Nanobody substitutions against a ParE-like toxin

The target is a ParE-like toxin from a type II toxin-antitoxin system of Bacillota. The nanobody covers a largely hydrophobic patch of its strands, along with neighboring loops and parts of two helices.

Target sequence: MMYKAVLLPRAEKQLRKLKDRGLIQEFRECLREICEQPSRKSKVGDLQGVWAHGFSYRGVSYRVAYFLDREKQTVYVIGLGSHEGFWEEIKRYLK

Starting nanobody: DVQLQASGGGSVQAGGSLRLSCVASQNISRFNILGWYRQVPGSQRERVALIVGRSTIYAGSVEGRFTISRDNAKNSIYLQMNNLKPEDSAVYYCRALNYNSYWGQGTQVTVSS

Backbone model:
């Protein structure tokens, strides 16, 4: 069963600011993959309850961080961005 | 600015219960994440429980014993703490998070053996 994705406002704003149509499509595909198998992605050990999935685009690593609710079959997207500095930003937001 | 006022802390024997309350000065429905954190002197503040959208997330050490909830009509966030243990002793802080982060002043919980 496919999960539903809910972009939290910070993640929604990040996506809206992207101008590269190819990158936007890669993020959409990443979200689709998350929703198909959300518990099969990497857990973030330092941030309890947070999962991550990523991709590469034009030589840059990108990641999506999310919370997972199995009962409601919902993925709450916290943030998206490139690998460098991404986790420090997510930690600062959630810590 | 949003202001958060935490209350409900106190002293209780192990096995007891407490209910923490946190009243916000603005409508809490405008926040993405609501939560309770706790801190023991000399340690980093740790995340205890969150409300994210319609979902809740708990630290493993409190799962099954603590329940976070909200009452939008009262602009309040609650933490029901059951079967308390001495290791739960800490200052508890409520938090409301959107683009900005707002913290309550804290309320002391002390659990004695």
């Amino acid at each position: 069963m496919m999960y539903k994705a809910v972009l939290l406002p910070r993640a929604e704003k990040q996506l809206r600011k992207l101008k590269d149509r190819g990158l936007i499509q890669e993020f959409r595909e990443c979200l689709r993959e998350i929703c198909e198998q959300p518990s099969r992605k990497s857990k973030v050990g330092d941030l309890q309850g947070v999962w991550a999935h990523g991709f590469s685009y034009r030589g840059v690593s990108y990641r999506v961080a999310y919370f997972l609710d199995r009962e409601k079959q919902t993925v709450y997207v916290i943030g998206l961005g490139s690998h460098e500095g991404f986790w420090e930003e997510i930690k600062r937001y959630l810590k | 600015d949003v202001q958060l006022q935490a209350s409900g802390g106190g002293s209780v024997q192990a096995g007891g219960s407490l209910r923490l309350s946190c009243v916000a000065s603005q409508n809490i429905s405008r926040f993405n994440i609501l939560g309770w954190y706790r801190q023991v002197p000399g340690s980093q503040r740790e995340r205890v429980a969150l409300i994210v959208g319609r979902s809740t997330i708990y630290a493993g050490s409190v799962e099954g014993r603590f329940t976070i909830s909200r009452d939008n009509a009262k602009n309040s966030i609650y933490l029901q703490m059951n079967n308390l243990k001495p290791e739960d002793s800490a200052v508890y802080y409520c938090r409301a998070l959107n683009y900005n982060s707002y913290w309550g002043q804290g309320t002391q919980v002390t659990v004695s053996s």

All structures and outcomes here are computed, and none is measured. Numbering runs sequentially along each chain, without an antibody scheme. Each candidate is made from, and compared with, the parent sequence, the best design so far.

Candidate 1. I57R replaces a CDR2 isoleucine that rests against target F67. The candidate is predicted to bind much more weakly, and no reliable pose emerges. A charged side chain probably suits this aromatic surface poorly.

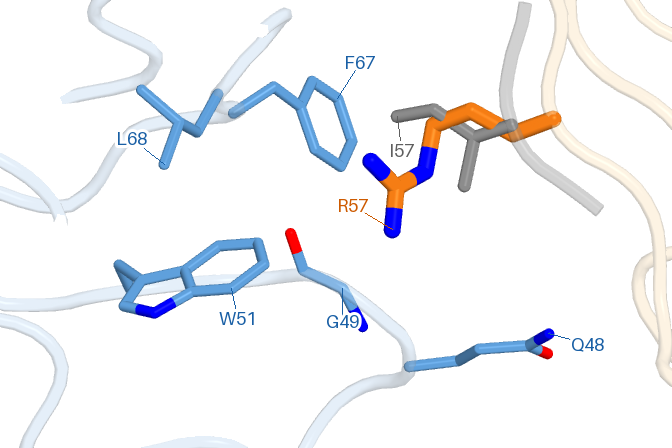
I57R near target F67 and L68, with the old side chain gray, the new one orange and target residues blue. Dashes in these pictures mark polar contacts in a single prediction; the text counts only contacts that most of the models share.

Candidate 2. R30S changes a CDR1 residue with no lasting target contact, and G53S a CDR2 glycine that grazes target Y76. Predicted binding is essentially unchanged, so the parent stays. S53 now lies against Y76, to no evident benefit, while S30 remains uninvolved.

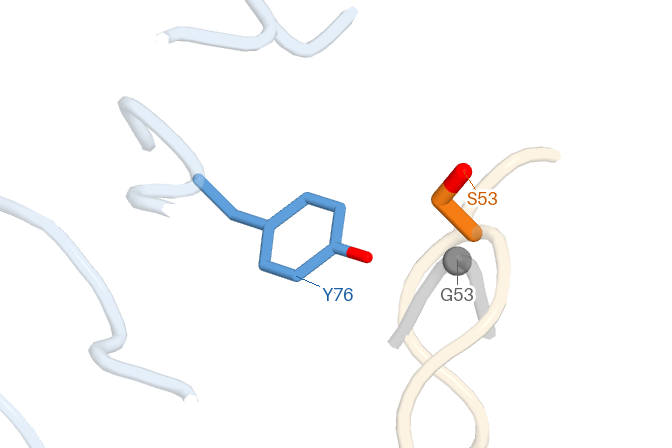
G53S beside target Y76.

Candidate 3. R95L removes a CDR3 arginine that hydrogen-bonds to the backbone of target Y93, L94 and K95. This candidate is predicted to bind more weakly, and its placement is uncertain. Leucine's side chain cannot donate hydrogen bonds, which likely leaves the target's C-terminal end unanchored.

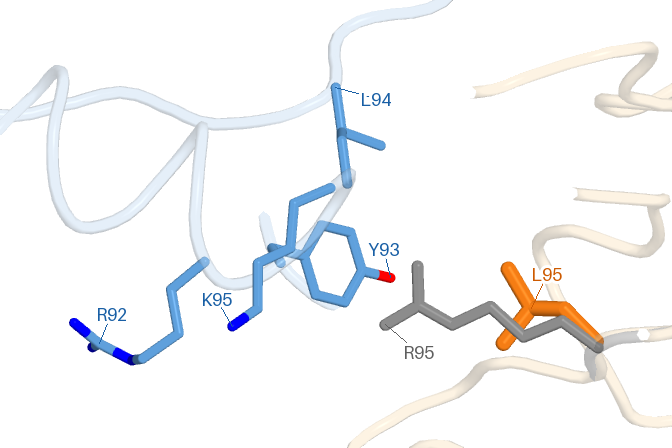
R95L laid onto the parent's pose, near target Y93, L94 and K95.

Candidate 4. L97F and N98F alter CDR3, where L97 touches target Y93 and N98 bonds to it through the backbone. The pair is predicted to bind much more tightly and becomes the parent sequence. F97 contacts target Y93 and L94, while F98 keeps the backbone bond and adds target P9. The rings plausibly bury more hydrophobic surface, though this candidate cannot separate their contributions.

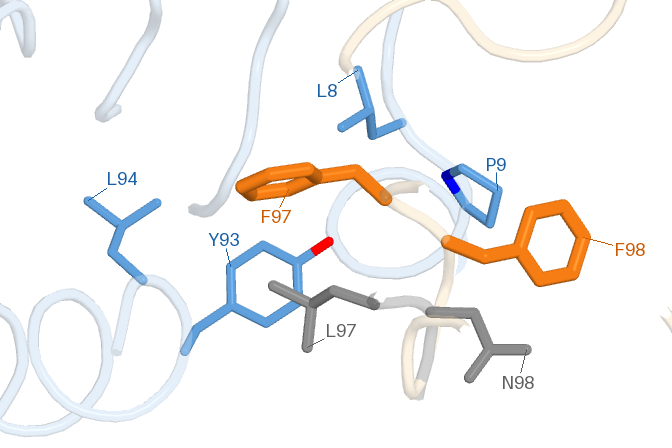
L97F and N98F among target L8, P9, Y93 and L94.

Candidate 5. R30S again changes the idle CDR1 position, while F98N removes the ring lying on target P9. Much weaker binding is predicted. N98 retains the bond to target Y93 but loses P9. Since R30S appeared harmless in candidate 2, the ring probably matters in this parent.

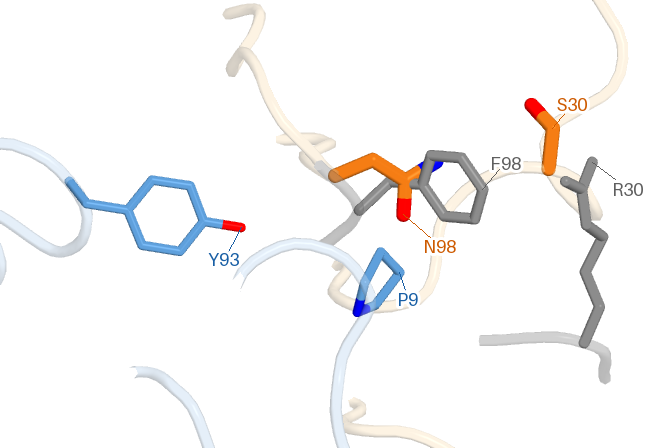
F98N and R30S, with target P9 and Y93.

Candidate 6. L50I and I57P change two CDR2 residues that touch target F67, with I57 also reaching target G49. The candidate is predicted to bind far more weakly. In an altered pose, I50 meets target Y76 and P57 only brushes target L8. Either substitution could disrupt the fit over F67.

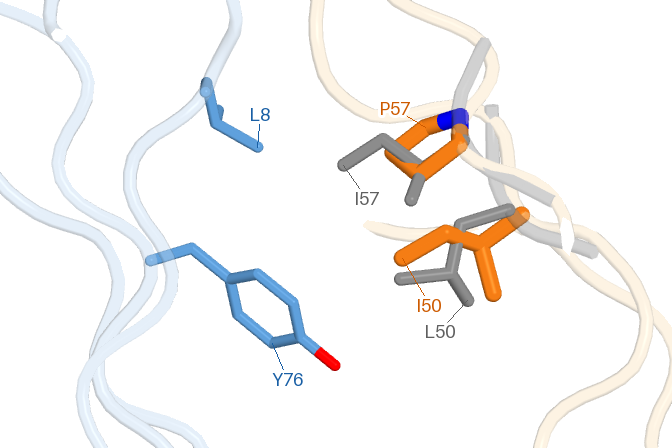
I57P and L50I near target L8 and Y76, with the parent laid onto the candidate's pose.

Candidate 7. G53M enlarges the glycine that skims target D69 and Y76. Binding is predicted to be weaker. The nanobody repositions, putting M53 against target F67 and L94, which suggests that this parent's loop cannot accommodate the bulk in place.

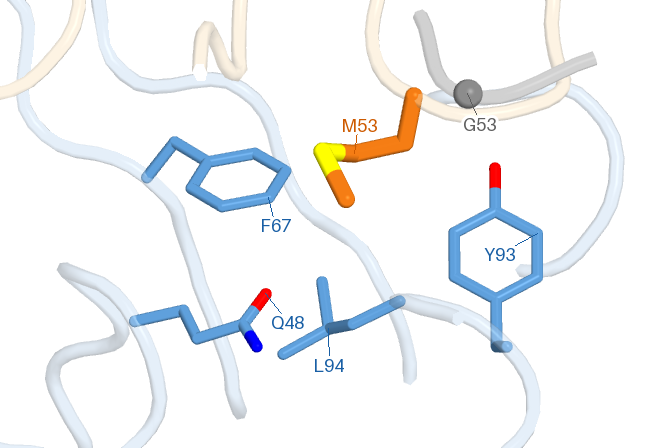
G53M near target F67 and L94, with the parent laid onto the candidate's pose.

Candidate 8. L50E and F98K put charges in place of residues that cover target F67 and P9, respectively. The result is predicted to bind more weakly. The pose changes, with K98 against target Q48 and G49, and E50 bonding to target Y76 close to the negative target D69. Charge repulsion and lost hydrophobic contact may both contribute.

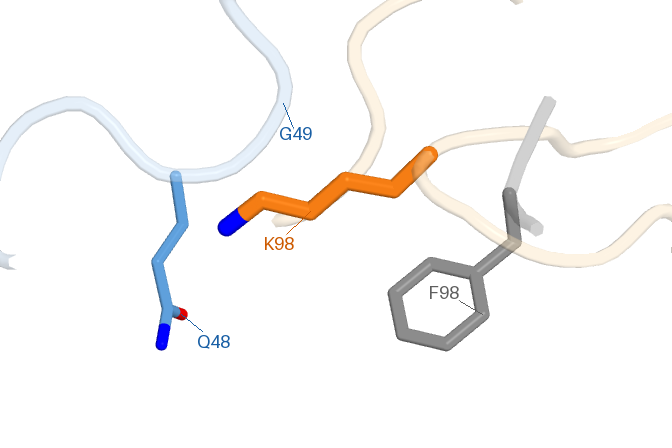
F98K near target Q48 and G49, with the parent laid onto the candidate's pose.

Candidate 9. R54K changes a CDR2 residue that touches target E71 and K72 and makes a backbone bond to target D69. It comes with R95I, replacing the arginine bonded to target Y93. Predicted binding falls sharply. The nanobody docks differently, with K54 scarcely reaching the target and I95 making no stable contact. Given candidate 3, losing R95 is the likelier cause.

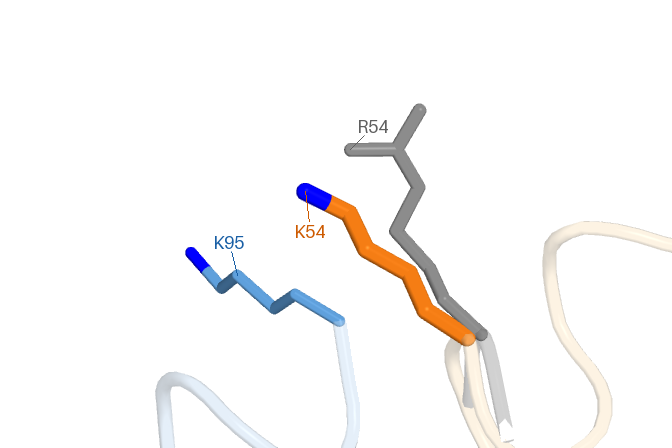
R54K near target K95, with the parent laid onto the candidate's pose.

Candidate 10. I33V shortens a CDR1 residue lying on target L8 and F67. It is joined by G53S near target Y76, I57V on target F67, and F98N on target P9. The combination is predicted to bind more weakly. In a different pose, V33 meets target Y76, S53 meets target L94, and V57 and N98 make little contact. Trimming three hydrophobic side chains may loosen the fit.

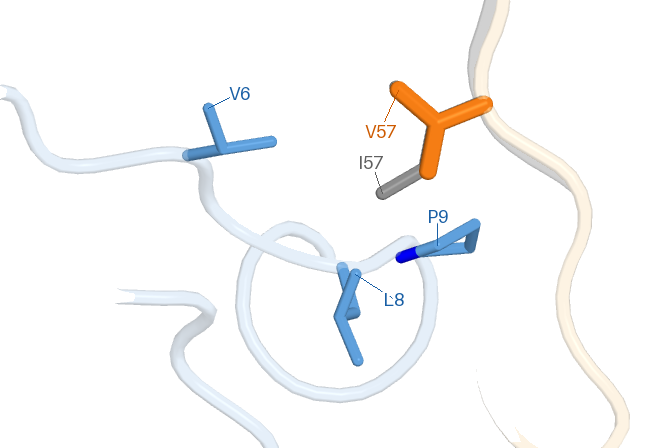
I57V near target V6, L8 and P9, with the parent laid onto the candidate's pose.

Candidate 11. N32D gives a negative charge to a CDR1 residue touching target Y76. This candidate is predicted to bind much more weakly. D32 lies against target L8 and P9, and binder R54 loses its bond to target D69. Placing a carboxylate on nonpolar surface is probably costly.

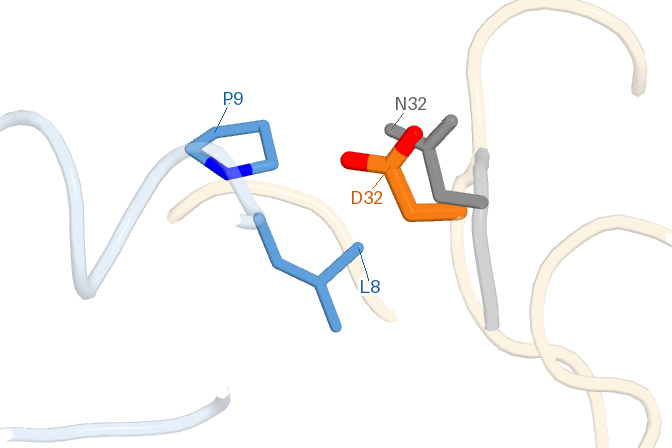
N32D beside target L8 and P9, with the parent laid onto the candidate's pose.

Candidate 12. I57F replaces the isoleucine contacting target G49 and F67. It is predicted to bind more tightly and is carried forward as the parent sequence. F57 spans target F67, L68, D69 and Y76, so the broad ring seems to cover this strand surface more fully.

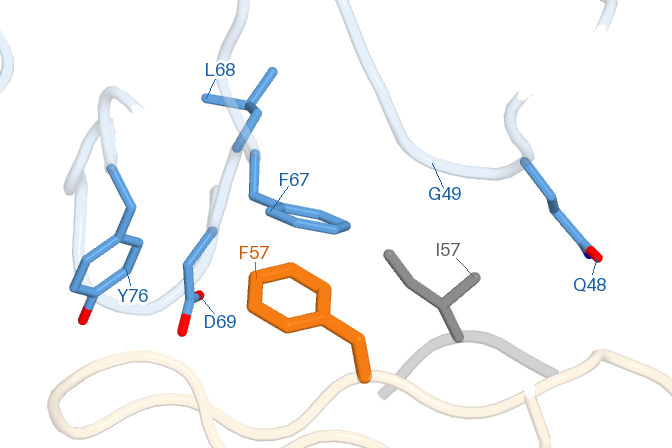
I57F with target F67, L68, D69 and Y76.

Candidate 13. N32L changes a contact with target L8 and P9, while L50Q and F57L change two with target F67. N100E alters a CDR3 residue that grazes target Y93. Together they are predicted to bind far more weakly. Without a dependable pose the cause is unclear, though poorer coverage of F67 is plausible.

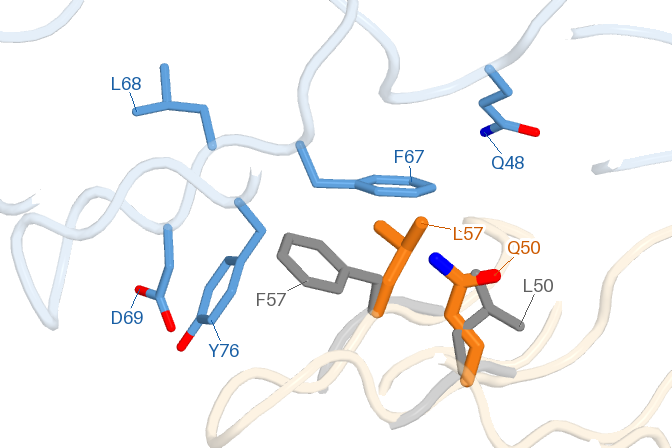
F57L and L50Q laid onto the parent's pose, near target F67, D69 and Y76.

Candidate 14. N32P and F98N change residues touching target P9, while G53M and R54S change the glycine skimming target Y76 and the arginine whose backbone bonds to it. This set is predicted to bind more tightly and becomes the parent sequence. P32 keeps target L8 and P9, and M53 covers target V6, L8 and Y76. S54 hydrogen-bonds to target K72 and Y76, while N98 holds both P9 and the Y93 bond. G53M and F98N appeared in earlier losses, so their value likely depends on their neighbors, and no single substitution can take the credit.

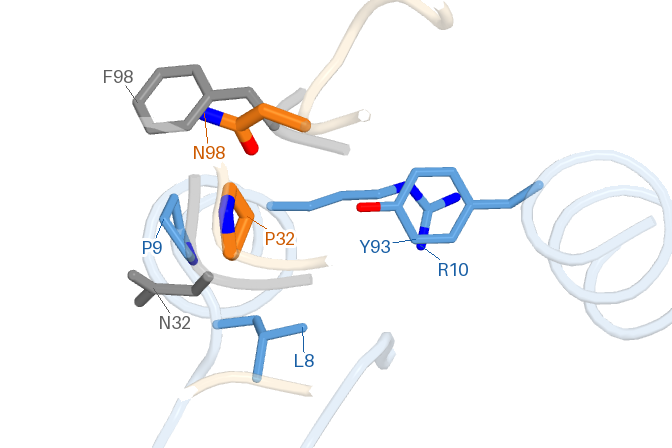
F98N and N32P with target L8, P9, R10 and Y93.

Candidate 15. P32N and F57I restore starting residues at positions covering target L8 and P9 and the patch around target F67. The prediction is much weaker binding. N32 keeps only P9 and I57 only F67. Candidate 12 suggests that losing the ring explains at least part of the drop.

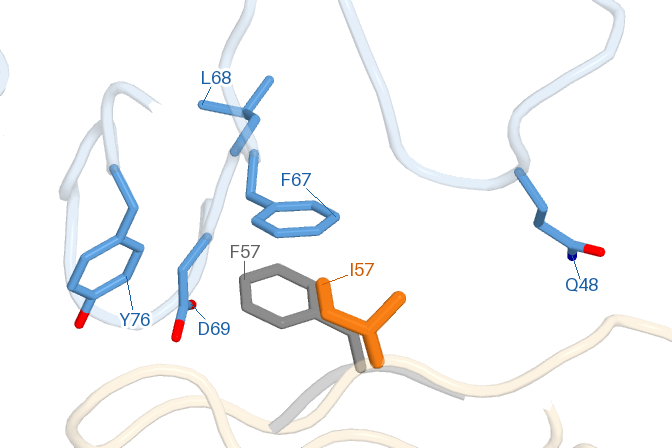
F57I with target F67, L68, D69 and Y76.

Candidate 16. L50T replaces the leucine on target F67, and S54E the serine bonded to target K72 and Y76. The candidate is predicted to bind much more weakly. Its pose shifts, and neither new residue holds a contact. Threonine may cover F67 poorly, and glutamate may be unwelcome near target D69.

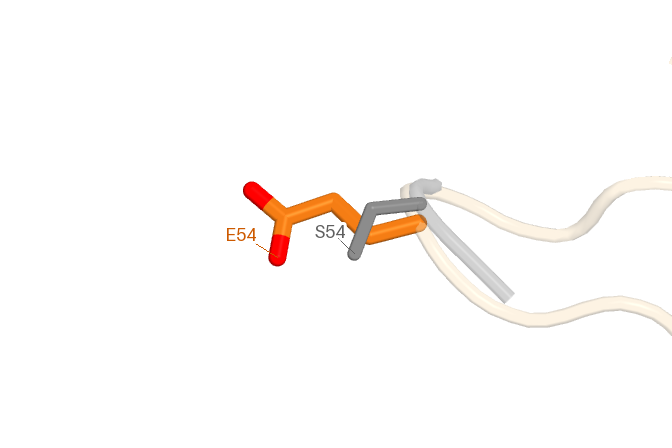
S54E, with the parent laid onto the candidate's pose and no target residue close enough to draw.

Candidate 17. R95Y replaces the arginine bonded to the backbone of target Y93 and L94. Far weaker binding is predicted, with no trustworthy pose. Tyrosine's lone hydroxyl probably cannot reproduce arginine's reach and multiple hydrogen bonds.

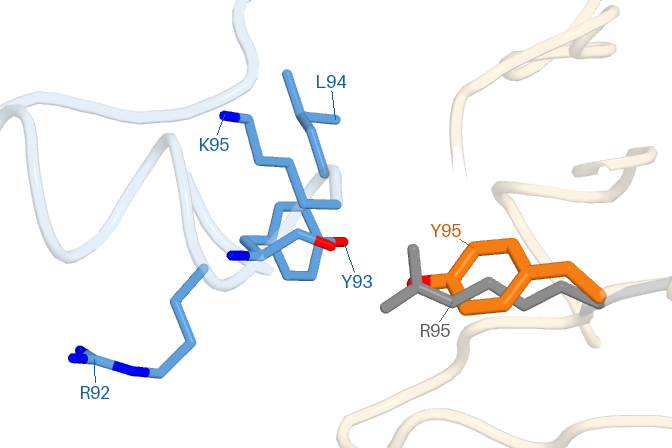
R95Y laid onto the parent's pose, near target Y93, L94 and K95.

Candidate 18. S54G and S55T change adjacent CDR2 serines, the first bonded to target K72 and Y76, the second to target D69 and Y76. The pair is predicted to bind much more weakly. T55 keeps its hydrogen bonds but no longer lies against Y76, while G54 loses both of its bonds. Glycine's missing hydroxyl and greater flexibility may unsettle the loop.

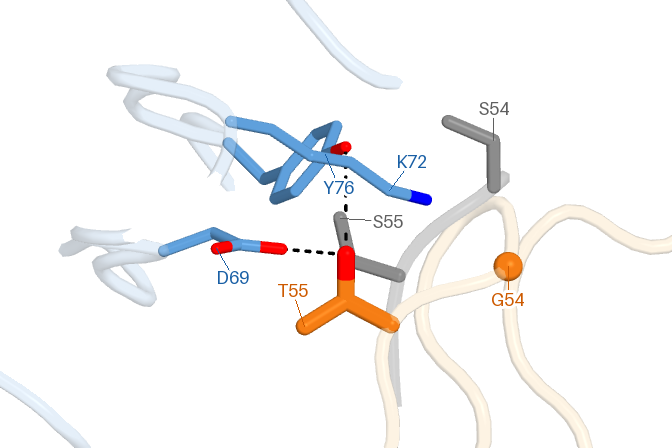
S55T and S54G with target D69, K72 and Y76.

The best design is candidate 14, which carries N32P, G53M, R54S, I57F and L97F relative to the start. It is predicted to bind much more tightly than the starting nanobody, with a confidently modelled interface.

Final nanobody: DVQLQASGGGSVQAGGSLRLSCVASQNISRFPILGWYRQVPGSQRERVALIVMSSTFYAGSVEGRFTISRDNAKNSIYLQMNNLKPEDSAVYYCRAFNYNSYWGQGTQVTVSS

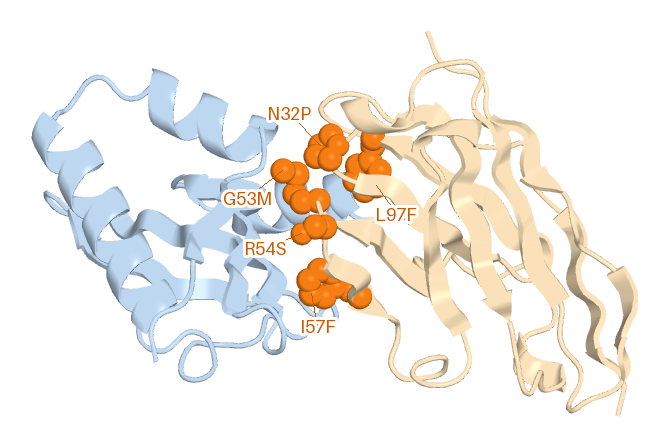
The final complex, with the target pale blue, the binder pale orange and side chains that differ from the start as orange spheres.

On the target's strands, the predictions favor hydrophobic coverage of F67 and Y76 by binder L50, V52 and an aromatic ring at 57. Small hydroxyl side chains at binder 54 and 55 suit the polar rim at target D69, K72 and Y76. At the target's C-terminal end, the predictions favor binder R95 for backbone hydrogen bonds, supported by binder Y37 and F97. Binder P32, N98 and Y99 surround target P9.

Choices at binder 53 and 98 appear to depend on context, with M53 and N98 favored in the company of P32 and S54. The predictions argue against replacing R95, shrinking F57 or adding charge at binder 32, 50 or 57, where the target presents mostly nonpolar surface.